Mutating a minibinder against a NUDIX domain protein

The target is a NUDIX domain-containing protein from the Terrabacteria group: MDKRISSRAIIIENDQLLAFFRRKVKDGITKEYYAIPGGGLETGESINDNVKRELKEELNVDINILGYVGKAEDDTSITYYFHCEIISGIPVLSGEEKDRANDNNYYKIIYLPMEKIDNYGFYNKDLILKAYNKEYILLND

The starting binder has 71 residues: MSKESKEYNRKFTEIFLAALNAKSLEEIDEIRKKYEELKEVFKKHSKNPLTAILALIALAAIEEKKAKLSQ

The two are predicted to dock like this:
Amino acid sequence: MDKRISSRAIIIENDQLLAFFRRKVKDGITKEYYAIPGGGLETGESINDNVKRELKEELNVDINILGYVGKAEDDTSITYYFHCEIISGIPVLSGEEKDRANDNNYYKIIYLPMEKIDNYGFYNKDLILKAYNKEYILLND
Amino acid sequence: MSKESKEYNRKFTEIFLAALNAKSLEEIDEIRKKYEELKEVFKKHSKNPLTAILALIALAAIEEKKAKLSQ
Repeated sequence: MDKRISSRAIIIENDQLLAFFRRKVKDGITKEYYAIPGGGLETGESINDNVKRELKEELNVDINILGYVGKAEDDTSITYYFHCEIISGIPVLSGEEKDRANDNNYYKIIYLPMEKIDNYGFYNKDLILKAYNKEYILLND
Repeated sequence: MSKESKEYNRKFTEIFLAALNAKSLEEIDEIRKKYEELKEVFKKHSKNPLTAILALIALAAIEEKKAKLSQ
């Protein structure tokens, strides 16, 4: 069975990580978590076009990819992480995420201080730290 | 981005996906051959650094799959 391929953009400005806060309520159970922007690879799409498209769709921003940080893999999916920067636009919730938002499915764009990175519950925190410390192959050295 | 750069990006992504889905050492060896041919053409004609990172991702996938299939 083929694994789902996705990409995520780690964007850090003024020592703050750009993320989504999400709260979902289903059957009386509330789940709250932070997520890095990005999403699944579409048919015929290159991996680098994937991350750029997702950021435009989700946040209405254009980005530059600074480098490839690494991947996270489980039995069903592989996610590729890039260190990115915004080159135009101001992040606003847009696209399908905005269209689905309601009282039981809440989204918010948030900047999270990197000094508190241990407090947010990111299971891929090591990749976020690698981006912050530029411990990866830099494009356009 | 030039048409040529987009074509290299697509081709390296195709090699990457093929490596993830390979089911035999014969398949991965053929994919590696295609990778090497593409890499040589890319190196002669392009300095696009994003395309270079896609090539590294594709190579990593080939090597990882080969290791898994050899176990």

The target's site spans a helix bearing Ile47, Asn48 and Lys52, strands bearing Ile5, Tyr68, Lys71 and Tyr80, and loops bearing Leu41 and Leu139. The binder meets it with helices 1 and 3. All structures and outcomes here are computed predictions, not laboratory measurements. Each round makes one binder mutation in the reference, the best design so far.

1. Suppose phenylalanine stands in place of Ile57. Does the binder become poorer? Result: Yes, it is predicted to be poorer. Ile57, on helix 3, rests against the target's Tyr68 and Tyr80. The variant cannot be placed reliably, so its contacts are unknown, but a rigid ring may be too bulky here. Ile57 stays.

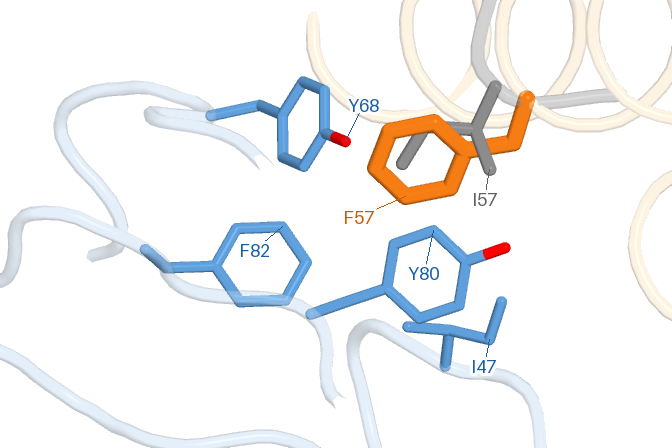
Phenylalanine (orange) in place of Ile57 (gray), with target residues Ile47, Tyr68, Tyr80 and Phe82 in blue. Each close-up shows one of several predicted models, with close polar atoms joined by dashes; the text goes by what most predictions agree on, which may be fewer bonds.

2. Is glutamate in place of Leu50 an improvement over the reference? Result: Yes, a predicted improvement. On helix 3, leucine lies against the target's Asn48 and Leu139. Glutamate forms a salt bridge with target Lys52, touches Ile65 and hydrogen-bonds to its backbone, and adds a backbone hydrogen bond with Asn48. These polar partners probably outweigh a lost contact between binder Ile53 and target Ile137. Glu50 is carried forward.

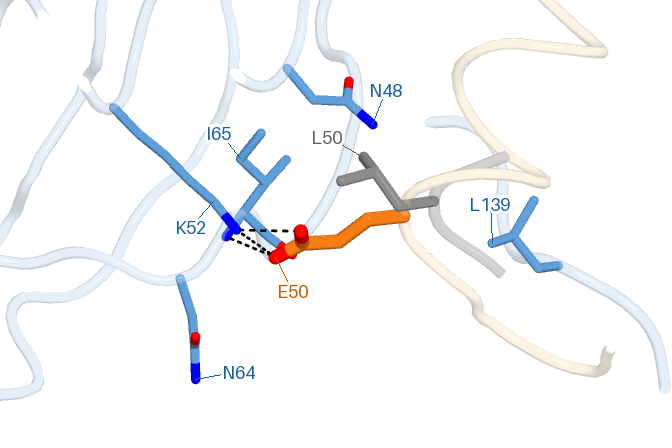
Glutamate in place of Leu50, with target Asn48, Lys52, Ile65 and Leu139.

3. Is tryptophan in place of Glu64 harmful or helpful? Result: Very harmful, by prediction. Glu64, on helix 3, makes a salt bridge with the target's Lys71. No trustworthy arrangement emerges for the variant, but a neutral ring cannot supply that charge pairing, which may explain the loss. Glu64 stays.

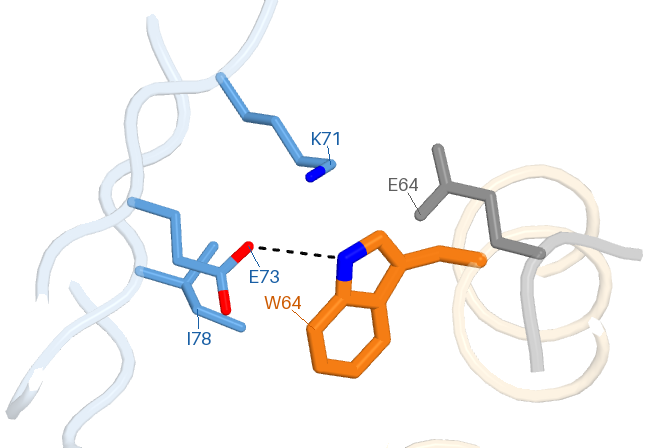
Tryptophan in place of Glu64, with target Lys71, Glu73 and Ile78.

4. Can you judge whether glutamate in place of Ala60 makes a better or a worse binder? Result: A far better one, as modelled. Alanine, on helix 3, has no lasting contact with the target. Glutamate reaches the target's Tyr68 and Lys71 and hydrogen-bonds to the tyrosine. Its length seems to fill unused space, and the nearby lysine may favor its negative charge. Glu60 joins the reference.

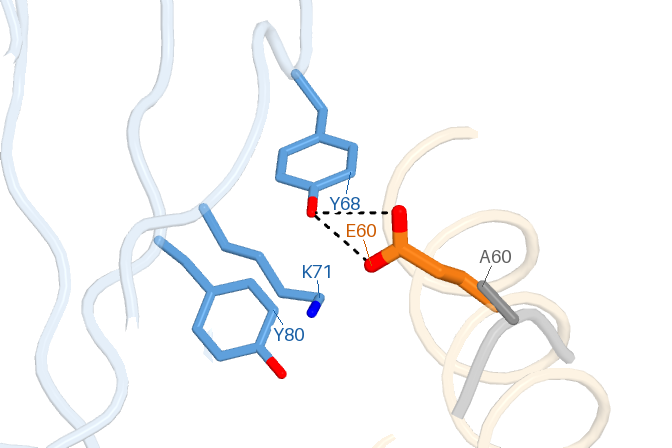
Glutamate in place of Ala60, with target Tyr68, Lys71 and Tyr80.

5. Is binding preserved, improved or reduced with phenylalanine in place of Glu64? Result: Predicted binding is greatly reduced. The salt bridge to target Lys71 gives way to a glancing contact, and binder Glu60 also stops resting against that lysine. As with tryptophan, a ring appears to be a poor substitute for the charge. We keep Glu64.

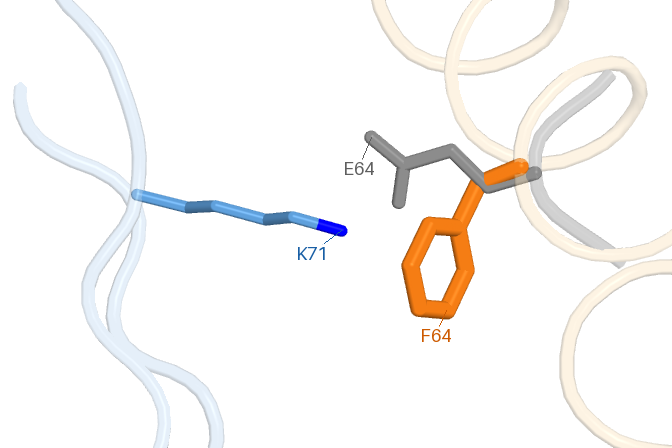
Phenylalanine in place of Glu64, with target Lys71.

6. Suppose we have glutamine in place of Ile53. Is this a poorer binder? Result: Yes, a far poorer one is expected. In the reference, this helix 3 isoleucine nestles against the target's Gly67, Phe82 and Leu139. Glutamine keeps Gly67 and hydrogen-bonds to the backbone of target Tyr68, but loses Phe82 and Leu139. The bond apparently cannot repay the lost hydrophobic packing. Ile53 stays.

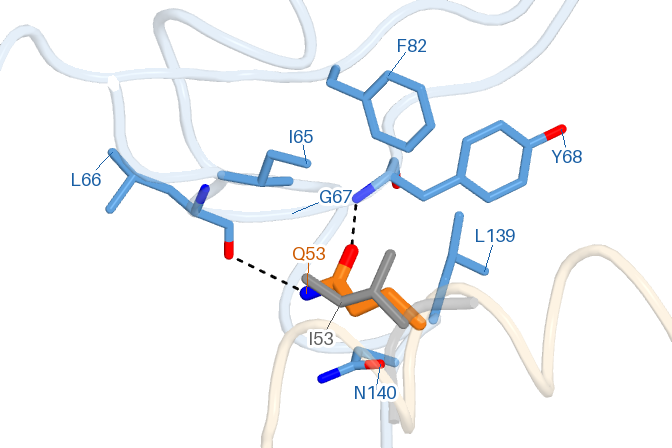
Glutamine in place of Ile53, with target Gly67, Tyr68, Phe82 and Leu139.

7. Does isoleucine in place of the binder's Met1 improve on the reference? Result: No, it is computed to be on par. Methionine, in the terminal loop, only grazes target Asp49, and isoleucine finds no steady partner, so little seems to be at stake. Met1 stays.

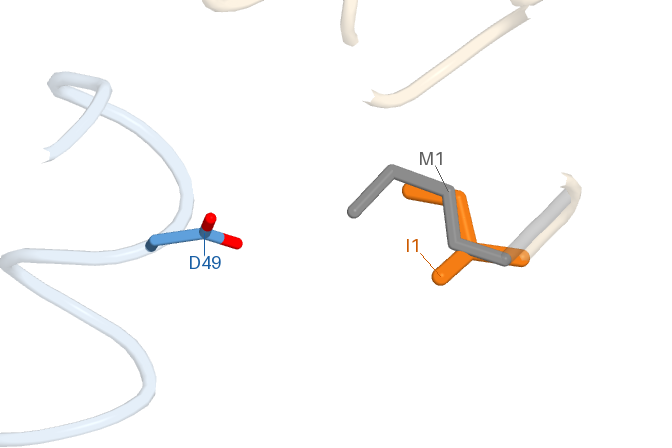
Isoleucine in place of binder Met1, with target Asp49.

8. Is phenylalanine in place of Tyr8 harmful or helpful? Result: Neither, the prediction suggests. At this helix 1 position, neither ring steadily engages the target, which is presumably why the hydroxyl matters so little. Tyr8 stays.

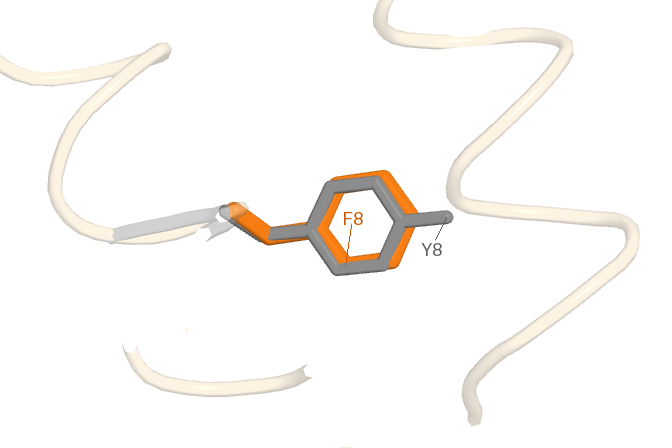
Phenylalanine in place of Tyr8, with no target residue near enough to draw.

9. Would you say leucine in place of Glu50 makes a better or a worse binder? Result: A far worse one, as computed. Leucine touches the target's Asn48 and Ile65, but the hydrogen bonds and the salt bridge to Lys52 disappear. Binder Glu60 also loses its packing against target Lys71. This reversal of round 2 suggests that polar pairing still matters with Glu60 present. Glu50 remains.

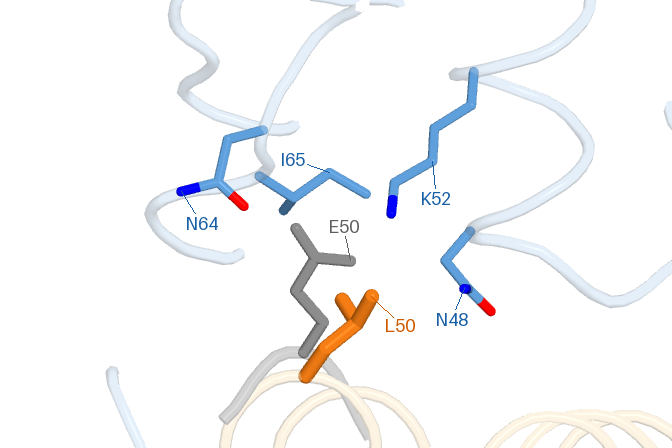
Leucine in place of Glu50, with target Asn48, Lys52 and Ile65.

10. With valine in place of Leu17, is binding preserved, improved or reduced? Result: Reduced, in the prediction. Leu17, on helix 1, just brushes the target's Met1 and Leu41, while valine holds no steady contact. Such light contacts hardly explain the drop, and valine's weaker tendency to form helices may contribute. Leu17 stays.

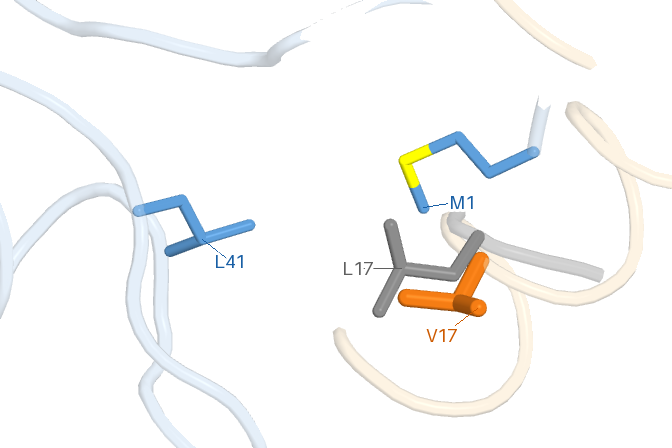
Valine in place of Leu17, with target Met1 and Leu41.

11. Suppose alanine sits in place of Leu54. Does binding suffer? Result: No, it is predicted to be about as good as before. Leucine, on helix 3, presses against the target's Ile47 and Asn48, which alanine scarcely reaches. Binder Phe16 also loses target Ile47, but binder Asn9 settles against Asn48, perhaps compensating. The reference keeps Leu54.

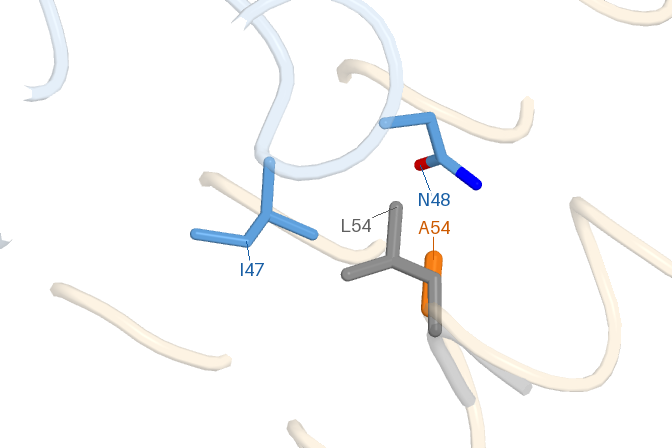
Alanine in place of Leu54, with target Ile47 and Asn48.

12. Is serine in place of Glu50 an improvement over the reference? Result: No, it is a predicted step backward. The backbone hydrogen bond with target Asn48 survives, but the links to Lys52 and Ile65 go. Serine is short and uncharged, so polarity alone seems insufficient. Glu50 stays.

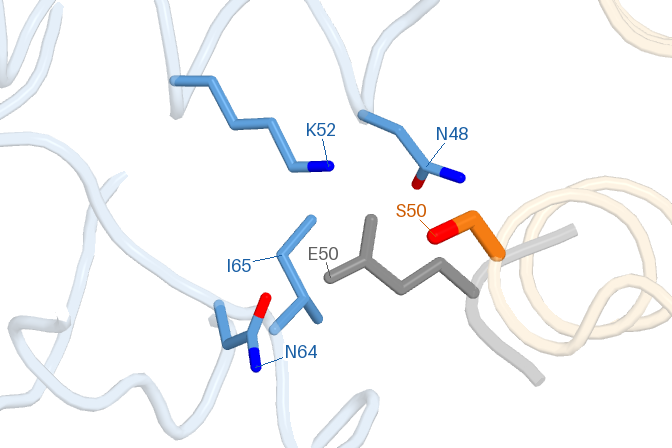
Serine in place of Glu50, with target Asn48, Lys52 and Ile65.

13. Does tryptophan in place of Glu60 harm or help? Result: It greatly harms modelled binding. The ring lies against the target's Tyr68 and Ile137, giving up the hydrogen bond to Tyr68 and the contact with Lys71. Since alanine also trails glutamate, this spot probably rewards the carboxylate more than any particular size. Glu60 stays.

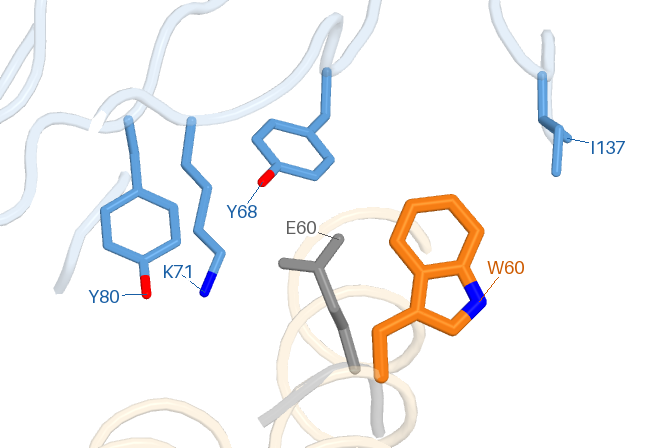
Tryptophan in place of Glu60, with target Tyr68, Lys71, Tyr80 and Ile137.

14. Could you assess whether glutamate in place of Ile53 gives a better or a worse binder? Result: A far worse one, by prediction. Like glutamine, it keeps target Gly67 and trades Phe82 and Leu139 for a hydrogen bond to the Tyr68 backbone. The binder's Glu50 and Glu60 lose some contact too. Gains elsewhere, including a salt bridge from binder Lys39 to target Asp141, apparently cannot offset a polar group in a hydrophobic patch. Ile53 remains.

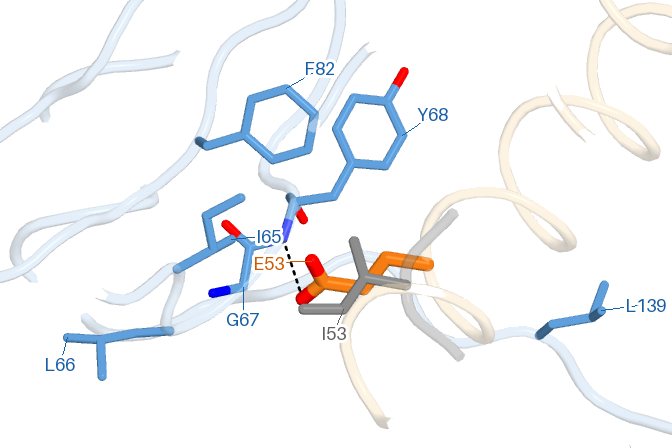
Glutamate in place of Ile53, with target Gly67, Tyr68, Phe82 and Leu139.

15. Is binding preserved, improved or reduced by methionine in place of Phe16? Result: Improved, as computed. On helix 1, methionine retains phenylalanine's contacts with target Ile47 and Tyr80 but drops Ile5. Binder Leu20 shifts from target Ile5 to Ile78, and binder Asn9 meets target Asn48. Binder Glu50 exchanges its backbone-mediated bonds with Asn48 and Ile65 for another hydrogen bond to Asn48. A flexible side chain may let the helices settle better, though these mixed changes leave the cause uncertain. Met16 is carried forward.

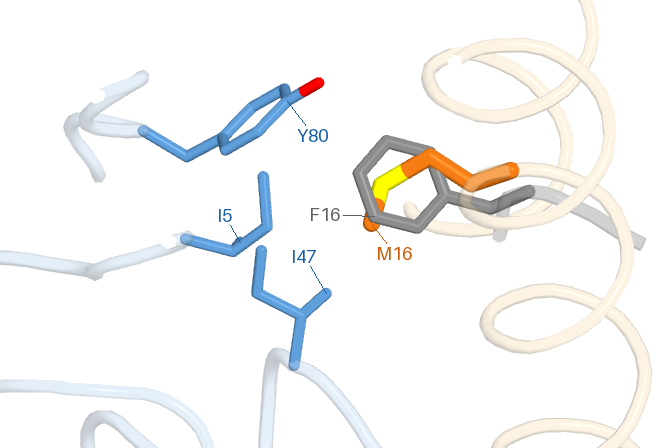
Methionine in place of Phe16, with target Ile5, Ile47 and Tyr80.

16. Suppose serine appears in place of Asn9. Is the binder poorer for it? Result: No, it is expected to be about as good. Asparagine, on helix 1, leans on target Asn48, while serine only skims Ser46 and Asn48. That packing seems to contribute little. Asn9 stays.

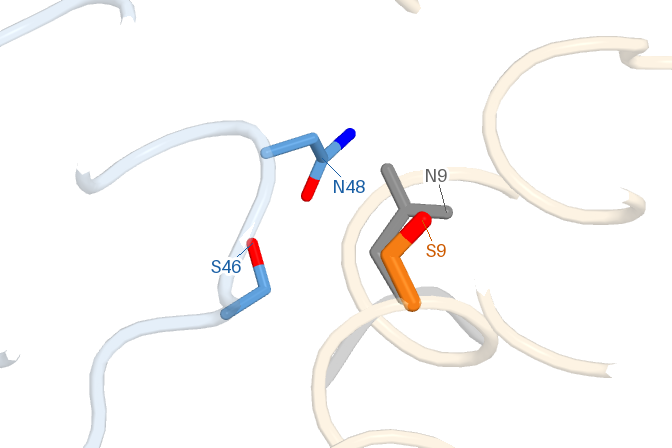
Serine in place of Asn9, with target Ser46 and Asn48.

The best design overall carries Met16, Glu50 and Glu60, and is predicted to bind far better than the start, with a confidently modelled interface: MSKESKEYNRKFTEIMLAALNAKSLEEIDEIRKKYEELKEVFKKHSKNPETAILALIALEAIEEKKAKLSQ

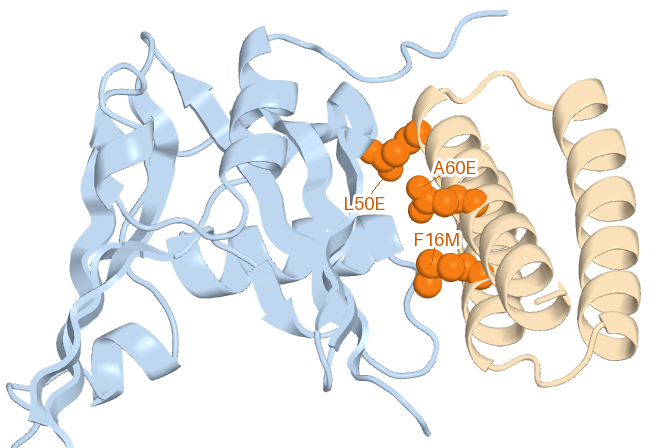
The final complex, with the target pale blue, the binder pale orange and the side chains that differ from the start as orange spheres.

What, then, does this target want? The predictions favor a helix 3 with a hydrophobic middle flanked by glutamates. In the middle, binder Ile53 covers target Gly67 and Leu139, and binder Ile57 meets target Tyr68, Tyr80 and Phe82. On the flanks, Glu50 pairs with target Lys52, Glu60 hydrogen-bonds to target Tyr68, and Glu64 pairs with target Lys71. On helix 1, they favor methionine over phenylalanine at position 16 and leucine over valine at 17. Binder positions 1, 8, 9 and 54 each tolerate the one substitution tried.

The predictions argue against glutamine or glutamate at binder position 53, leucine or serine at 50, and the aromatic side chains tried at 57, 60 and 64.